Mutations in an antibody Fv modelled against the bacterial ribonuclease VapC

Target sequence: MNIAIDTNALVDFFRGKTPIKFELQKHEKIYTPLIVIAELRAGFLCGKKGLENEKLLTRFLGSPRTEILLPDEDTTHHYAKLFQQLRSQGTPIPTNDLWIGALCLQHDLALLSSDKHFATIPQLILL

Starting Fv: VH: EVQLQQSGPVLVKPGASVKISCKASGYTLTFFDMHWVRQSNGKSLEWIGRIDTFKGSTSYKHNFKDKASLTVDKSSSTAYMELHSLTSEDSAVYYCARQNLDYWGQGTTLTVSS VL: QAVVTQESALTTSPGETVTLTCRSSTGGVATRYTANWVQEKPDHLFTGLIAGTIKRLPGVPARFSGSLIGDKAALTITGAQTEDEAIYFCALIYRKIWVFGGGTKLTVL

Structure prediction before any mutation:
């Protein structure tokens, strides 16, 4: 199936963790939300191995199996809907996660993530 | 408690149109997509289509795109399916089902008979 | 057009493990498709069991699990119970189009 990947799952992949490697091999297309790339690069610039980590990211994004997932105006409708839903549930999530969730719901993508915040979204298929 | 309450059974003649309702309660209709499915002869299921209940955008199986029209009335929390140019082959039980097919309506029996 | 195939009928006993399968005539179940599993009990009582091939839907008993076995989607009932006697449908999803299988009648004796 086509999936999206969040920041922490992609970090685990770069560190060579076996369960994440096998999970990524199962899927035809892996979408990386733009905000995930921003979070990774912010971390690279704050850390000591920034150049090494940027090489890993660039190689990953250069794969024909990967694609960057960009928000558009339609994404804002999914964002607003999800924001209202989570507020009415009493389970708000961080803004960056809200963008990731909105993109997943907009594009019918399962999300590969260990972040428990996404478990509060009942319509989202969380891997 | 999530419930999808559908309109009652319908008997019509060939060539007619019919509109089936699916009223949602126990959740906010516009947060979840709605699917429509039919069951013929009490056994086989056919997916008809899906509507984004917030935006109104639709997807249909190819053979239903000229047969079915999906809409939503947000103010009454009700999804609708209109079926056009009915024939006896359209006789079936029709269901609404919430996103991921987790909750289903009770079904609406449609009989098309001359 | 893909044909989605399931076993027509299976019989099991209380406490046994049974696995239902779902395949596509065009392949790609493990790679391109996702699978959903739905239960139909008497009087047209439909409930969802599995979405996204592996994800158990909320409120579904833990004895139900979804998996892949080769290029087939699988629904496994670990420790079948008499109330699990039902018809089980898979649906395969590709590019927002859903195709149902013919259903498997599970008998629990």
């Amino acid at each position: 199936m086509n999936i999206a990947i969040d920041t922490n799952a992609l970090v685990d992949f770069f560190r060579g963790k076996t369960p994440i490697k096998f999970e990524l091999q199962k899927h035809e297309k892996i979408y990386t939300p733009l905000i995930v790339i921003a979070e990774l690069r912010a971390g690279f610039l704050c850390g000591k191995k920034g150049l090494e980590n940027e090489k890993l990211l660039t190689r990953f994004l250069g794969s024909p199996r990967t694609e960057i997932l960009l928000p558009d105006e339609d994404t804002t409708h999914h964002y607003a809907k999800l924001f209202q839903q989570l507020r009415s549930q009493g389970t708000p999530i961080p803004t960056n996660d809200l963008w990731i969730g909105a993109l997943c719901l907009q594009h019918d993508l399962a999300l590969l993530s260990s972040d428990k915040h996404f478990a509060t979204i009942p319509q989202l298929i969380l891997l | 408690e999530v419930q999808l309450q559908q309109s009652g059974p319908v008997l019509v003649k060939p060539g007619a149109s019919v509109k089936i309702s699916c009223k949602a309660s126990g959740y906010t209709l516009t947060f979840f997509d709605m699917h429509w499915v039919r069951q013929s002869n009490g056994k086989s299921l056919e997916w008809i289509g899906r509507i984004d209940t917030f935006k109104g955008s639709t997807s249909y199986k190819h053979n239903f795109k000229d047969k079915a029209s999906l809409t939503v009335d947000k103010s009454s929390s009700t999804a609708y399916m209109e079926l056009h140019s009915l024939t006896s082959e359209d006789s079936a039980v029709y269901y609404c089902a919430r996103q991921n097919l987790d909750y289903w309506g009770q079904g609406t029996t449609l009989t098309v008979s001359s | 057009q893909a044909v989605v195939t399931q076993e027509s009928a299976l019989t099991t006993s209380p406490g046994e493990t049974v696995t239902l399968t779902c395949r596509s005539s065009t392949g790609g179940v493990a790679t391109r498709y996702t699978a959903n599993w739905v239960q139909e009990k008497p009087d047209h009582l439909f409930t969802g069991l599995i979405a996204g091939t592996i994800k158990r839907l909320p409120g579904v008993p833990a004895r139900f699990s979804g998996s892949l076995i080769g290029d087939k989607a699988a629904l496994t009932i670990t420790g079948a119970q008499t109330e699990d006697e039902a018809i089980y449908f898979c649906a395969l999803i590709y590019r927002k189009i859903w195709v149902f299988g013919g259903g498997t009648k599970l008998t629990v004796l």

The site on VapC combined helical residues, including Asp74, His77, Lys81, Gln84 and Gln85, with loops carrying Met1, Glu28, Asp108 and Pro122 to Leu127. Binder residues are marked H: (heavy) or L: (light) and numbered sequentially along each chain, while target residues have no prefix. All structures and binding changes here were computed, not measured. Each mutant was made from, and compared with, the best design so far.

H:T30N changed a CDR-H1 threonine that only grazed Lys81. The mutant was predicted to bind better and became the best design so far. The asparagine made no closer contact, although the distant L:Lys96 gained a hydrogen bond to the Gln106 backbone. Nothing at the mutated position explained the gain.

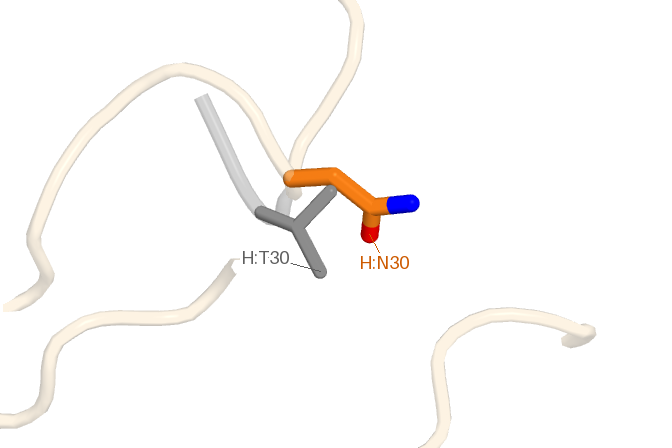
H:T30N, with no target residue close enough to draw; close-ups show the old side chain in gray, the new one in orange and target residues in blue. The close-ups each come from a single predicted structure, whose polar contacts are dashed; a bond that most other predictions lack is treated as absent in the text.

H:N100R replaced a CDR-H3 asparagine that hydrogen-bonded to the Gln123 backbone. It was a poorer predicted binder. Arginine kept that bond and added packing against Ile125, so the cost may have come from fitting a long, charged side chain where a short, neutral one sufficed.

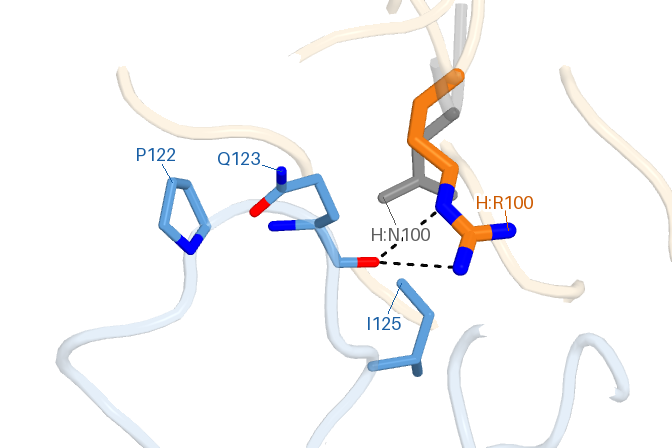
H:N100R with Pro122, Gln123 and Ile125.

H:F31K put lysine in place of a CDR-H1 ring that lay against Gln84 and Gln85, at a position with a backbone hydrogen bond to Gln123. The mutant was expected to be a much weaker binder, and no reliable complex emerged. Losing the broad ring probably hurt, perhaps compounded by a positive charge near Lys81.

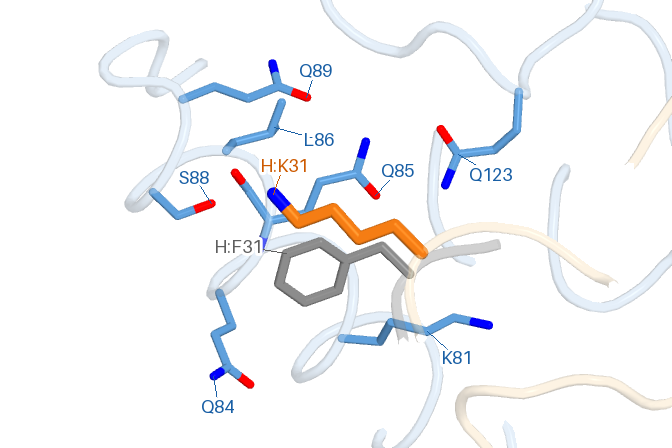
H:F31K overlaid on the earlier design's pose, with target residues including Lys81, Gln84 and Gln85.

H:F31Q exchanged the same ring on Gln84 and Gln85 for a neutral amide. Predicted binding was far worse, and the binding mode was again uncertain. Lysine's charge therefore seemed not to be the main problem.

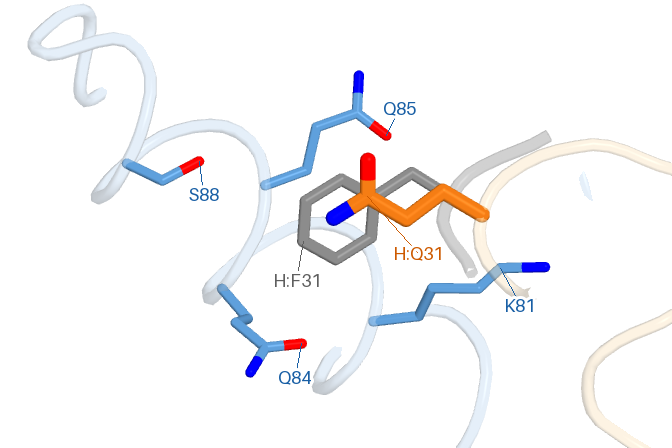
H:F31Q with Lys81, Gln84, Gln85 and Ser88.

H:F31S set a small hydroxyl side chain opposite those two glutamines. This was a much poorer predicted binder, with no dependable pose. Serine could presumably cover little of the helix surface that phenylalanine had covered.

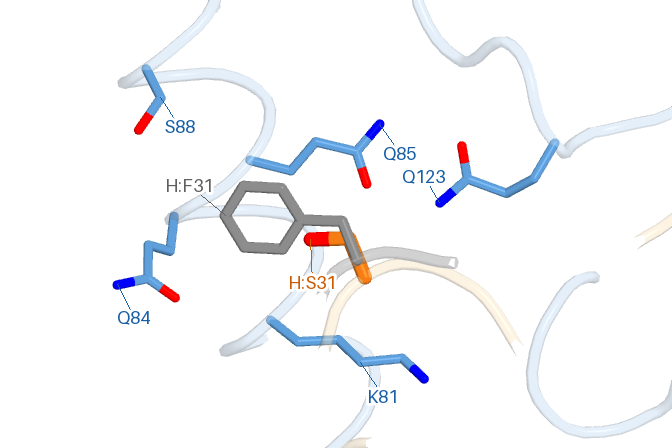
H:F31S with Lys81, Gln84, Gln85, Ser88 and Gln123.

L:T34V altered a CDR-L1 threonine resting against Met1. Predicted binding stayed about level, and the threonine was retained. Valine, which has nearly the same shape, made the same contact, suggesting that the hydroxyl mattered little.

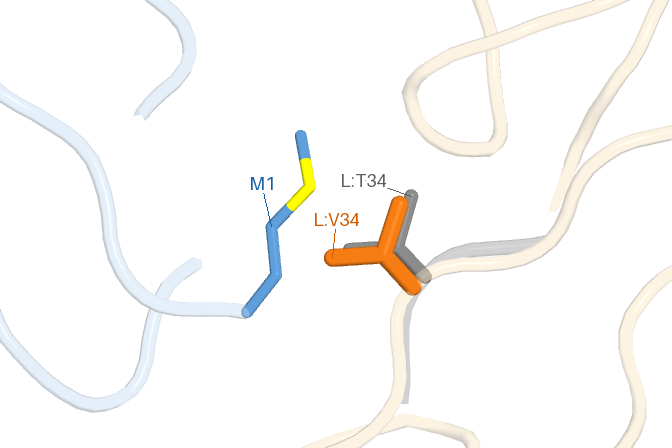
L:T34V with Met1.

H:F31N substituted a short amide for the ring that packed against Gln84 and Gln85. The mutant was predicted to bind far worse and could not be placed confidently on the target. An ability to hydrogen-bond to glutamines apparently did not replace a large, flat, nonpolar face.

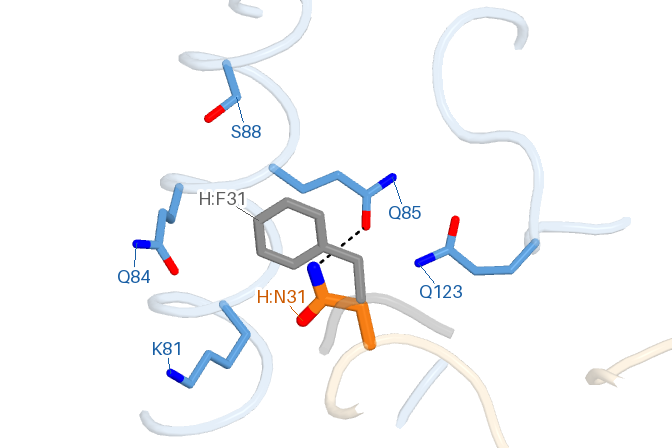
H:F31N with Lys81, Gln84, Gln85, Ser88 and Gln123.

L:I54R + L:I93T changed a CDR-L2 isoleucine lying against Leu127 and a CDR-L3 isoleucine with no consistent target contact. The double mutant was expected to be a stronger binder, and both mutations were carried forward. L:Arg54 formed a salt bridge with Glu23, though it also sat near the like-charged Lys26, and L:Thr93 still had no lasting contact. The bridge was a tempting explanation, but neither mutation was tested alone.

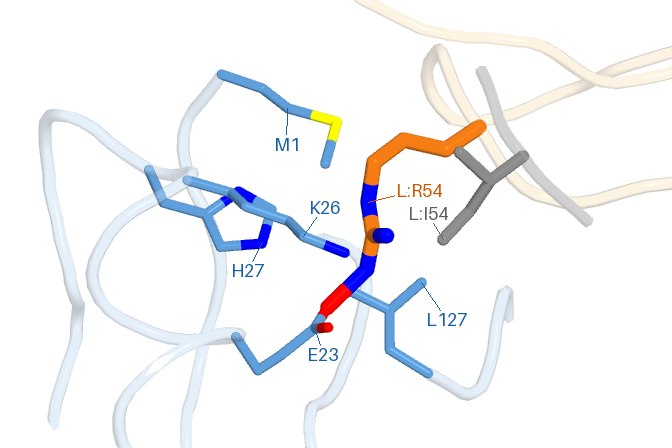
L:I54R with Met1, Glu23, Lys26, His27 and Leu127.

H:F31N + L:T31D replaced the ring on Gln84 and Gln85 along with a CDR-L1 threonine that touched Glu28. The pair was a far poorer predicted binder. This time H:Asn31 could be placed, contacting Lys81 and hydrogen-bonding to Gln85, with the backbone bond to Gln123 intact. L:Asp31 made a backbone bond to Met1, and two heavy-chain salt bridges to Lys81 disappeared. Given the earlier H:F31N result, the missing ring was the likely main cause, though an aspartate near Glu28 may have contributed.

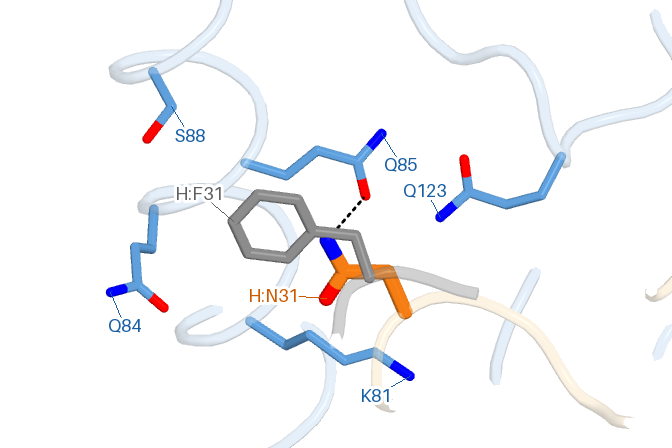
H:F31N in the double mutant, with Lys81, Gln84, Gln85, Ser88 and Gln123.

H:N100R was then made on the updated design, where the asparagine still bonded to the Gln123 backbone. Once more it was predicted to bind worse. Arginine now bonded to the Pro122 backbone and lay against Gln123. Two different arrangements with the same result suggested that the side chain itself suited this loop poorly.

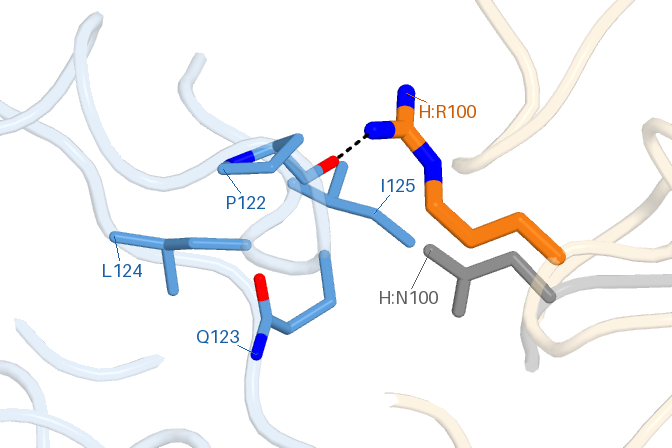
H:N100R with Pro122, Gln123, Leu124 and Ile125.

L:T31H placed histidine where threonine had touched Glu28. There was no clear change in predicted binding, so it was not kept. Histidine preserved the Glu28 contact and hydrogen-bonded to Met1 from backbone to backbone, an interaction that needs no particular side chain.

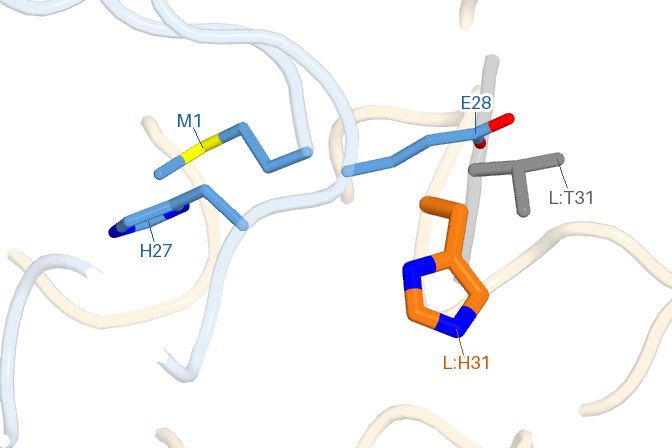
L:T31H with Met1, His27 and Glu28.

L:K96Y swapped out a CDR-L3 lysine that formed a salt bridge with Asp108 and a hydrogen bond to the Gln106 backbone. A weaker binder was expected from this mutant. Tyrosine bonded to the Gln106 and His107 backbones and packed against His107 and Asp108, but could not supply a charge. H:Arg50 also lost its bridge to Asp108, and L:Lys55 lost its contacts with Ile125 and Leu126. Leaving Asp108 without either positive partner probably helped outweigh the added packing.

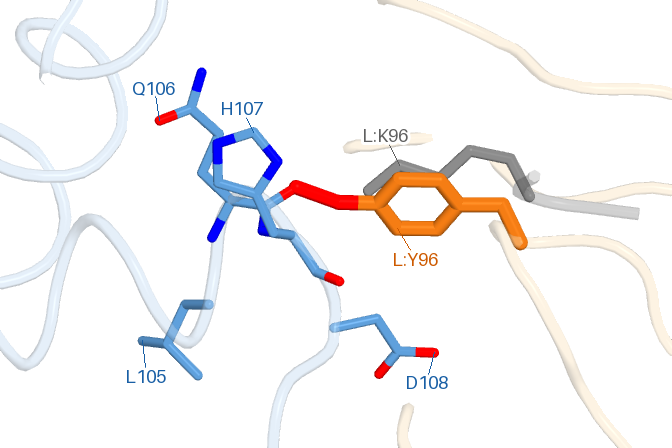
L:K96Y with Leu105, Gln106, His107 and Asp108.

L:Y33F removed the hydroxyl from a CDR-L1 tyrosine that just brushed Met1. The mutant was predicted to bind about as well and was set aside. Phenylalanine was equally peripheral, so the hydroxyl likely did little at the interface.

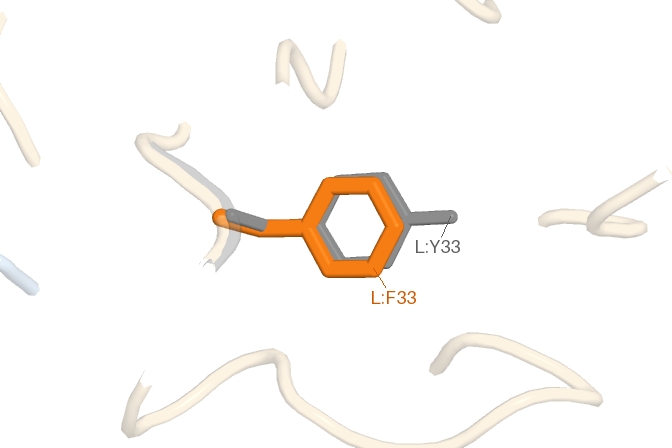
L:Y33F, with no target residue close enough to draw.

H:D52V took away a CDR-H2 aspartate that was salt-bridged to Lys81. It was a better predicted binder and became the best design so far. Valine made only slight contact with His78, and H:Asp33 lost its own bridge to Lys81. However, H:Phe31 gained packing and a backbone hydrogen bond with Lys81, while H:Phe54 replaced H:Lys55 against His77. Charged groups are costly to strip of water, so the bridges may have been worth less than closer seating of the two rings.

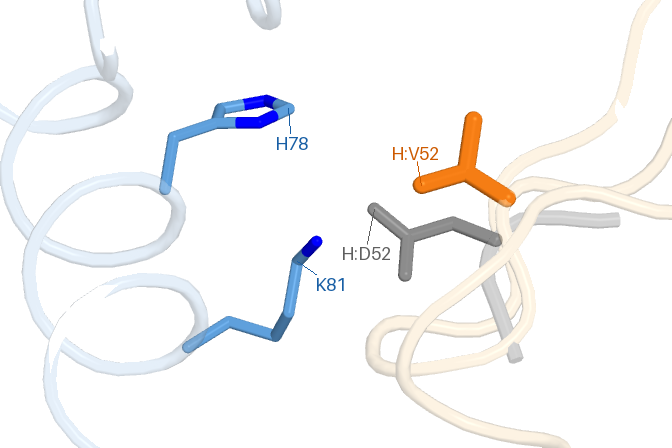
H:D52V with His78 and Lys81.

H:Q99R changed a CDR-H3 glutamine that packed against Gln123. The mutant was predicted to bind much worse. Arginine kept that contact, packed and hydrogen-bonded at Leu105, and formed a salt bridge with Asp108, while H:Lys55 lost a hydrogen bond to His78. These contacts did not readily explain so large a drop. Possibly a third positive group crowded a site already served by H:Arg50 and L:Lys96.

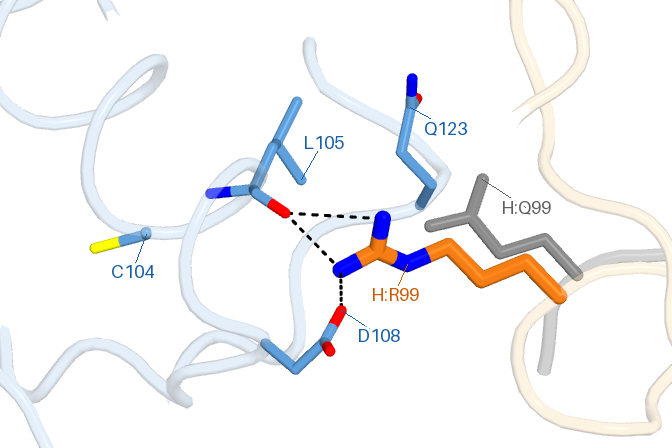
H:Q99R with Cys104, Leu105, Asp108 and Gln123.

L:R32K + L:G52S altered a CDR-L1 arginine that skimmed Met1 and Glu28, and a CDR-L2 glycine that skimmed Met1 and Ile125. Together they gave a poorer predicted binder. Lysine no longer reached Glu28, while the serine and neighbouring L:Ala51 packed against Ile125. Either the shorter basic side chain or the loss of glycine's flexibility could have been responsible.

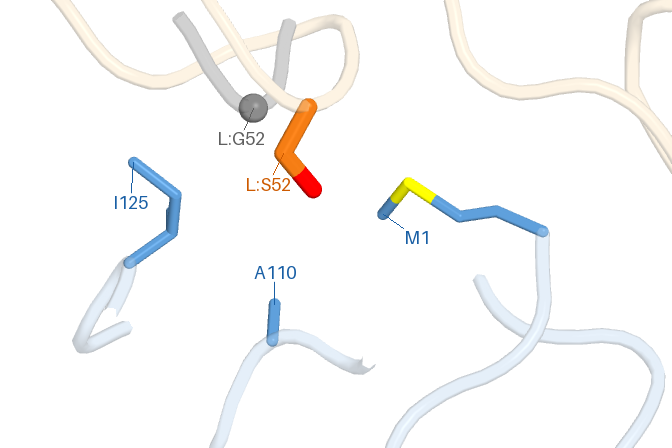
L:G52S with Met1, Ala110 and Ile125.

L:R54T replaced the arginine that paired with Glu23 and sat near Lys26. Predicted binding was essentially unchanged, and arginine stayed. Threonine only grazed Leu127, and L:Thr34 lost its packing against Met1. The Glu23 bridge thus seemed dispensable, perhaps because repulsion from Lys26 offset it. The earlier double mutant's gain may instead have come from removing either isoleucine.

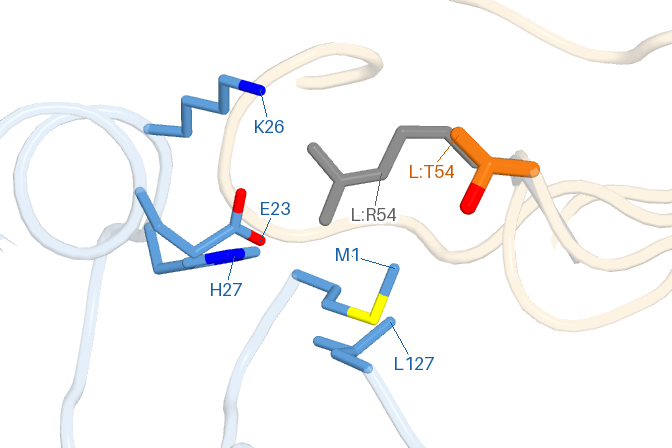
L:R54T with Met1, Glu23, Lys26, His27 and Leu127.

The best design overall carried H:T30N + H:D52V + L:I54R + L:I93T. It had a confidently modelled interface and was predicted to bind far better than the starting Fv.

Final Fv: VH: EVQLQQSGPVLVKPGASVKISCKASGYTLNFFDMHWVRQSNGKSLEWIGRIVTFKGSTSYKHNFKDKASLTVDKSSSTAYMELHSLTSEDSAVYYCARQNLDYWGQGTTLTVSS VL: QAVVTQESALTTSPGETVTLTCRSSTGGVATRYTANWVQEKPDHLFTGLIAGTRKRLPGVPARFSGSLIGDKAALTITGAQTEDEAIYFCALTYRKIWVFGGGTKLTVL

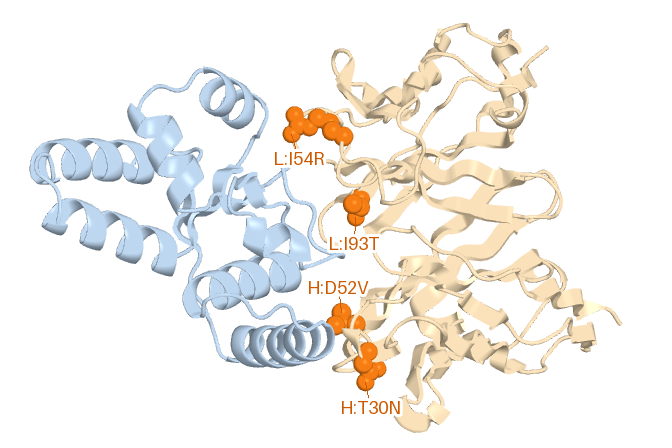
The final complex, with VapC in pale blue, the Fv in pale orange and side chains that differ from the start as orange spheres.

For this target, the predictions favored above all keeping the H:Phe31 ring against Lys81, Gln84 and Gln85. Every replacement was far poorer, although only polar or charged ones were tried. Beside it, they favored valine over aspartate at H:52, along with asparagine at H:30. Asp108 appeared best served by L:Lys96 together with H:Arg50, and the Gln123 loop by the neutral amides H:Gln99 and H:Asn100. H:Phe32, H:Phe54, H:Lys55 and L:Lys55 also contacted the target but were never varied.

The light-chain edge near Met1 and Glu23 was more tolerant, accepting L:His31, L:Phe33, L:Val34 or L:Thr54 with little predicted change. The predictions argued against a polar residue at H:31, arginine at H:99 or H:100, tyrosine at L:96 and the combination L:R32K + L:G52S. A salt bridge alone was a poor guide, since predicted binding improved when the Lys81 bridges were lost and fell sharply when another was added to Asp108.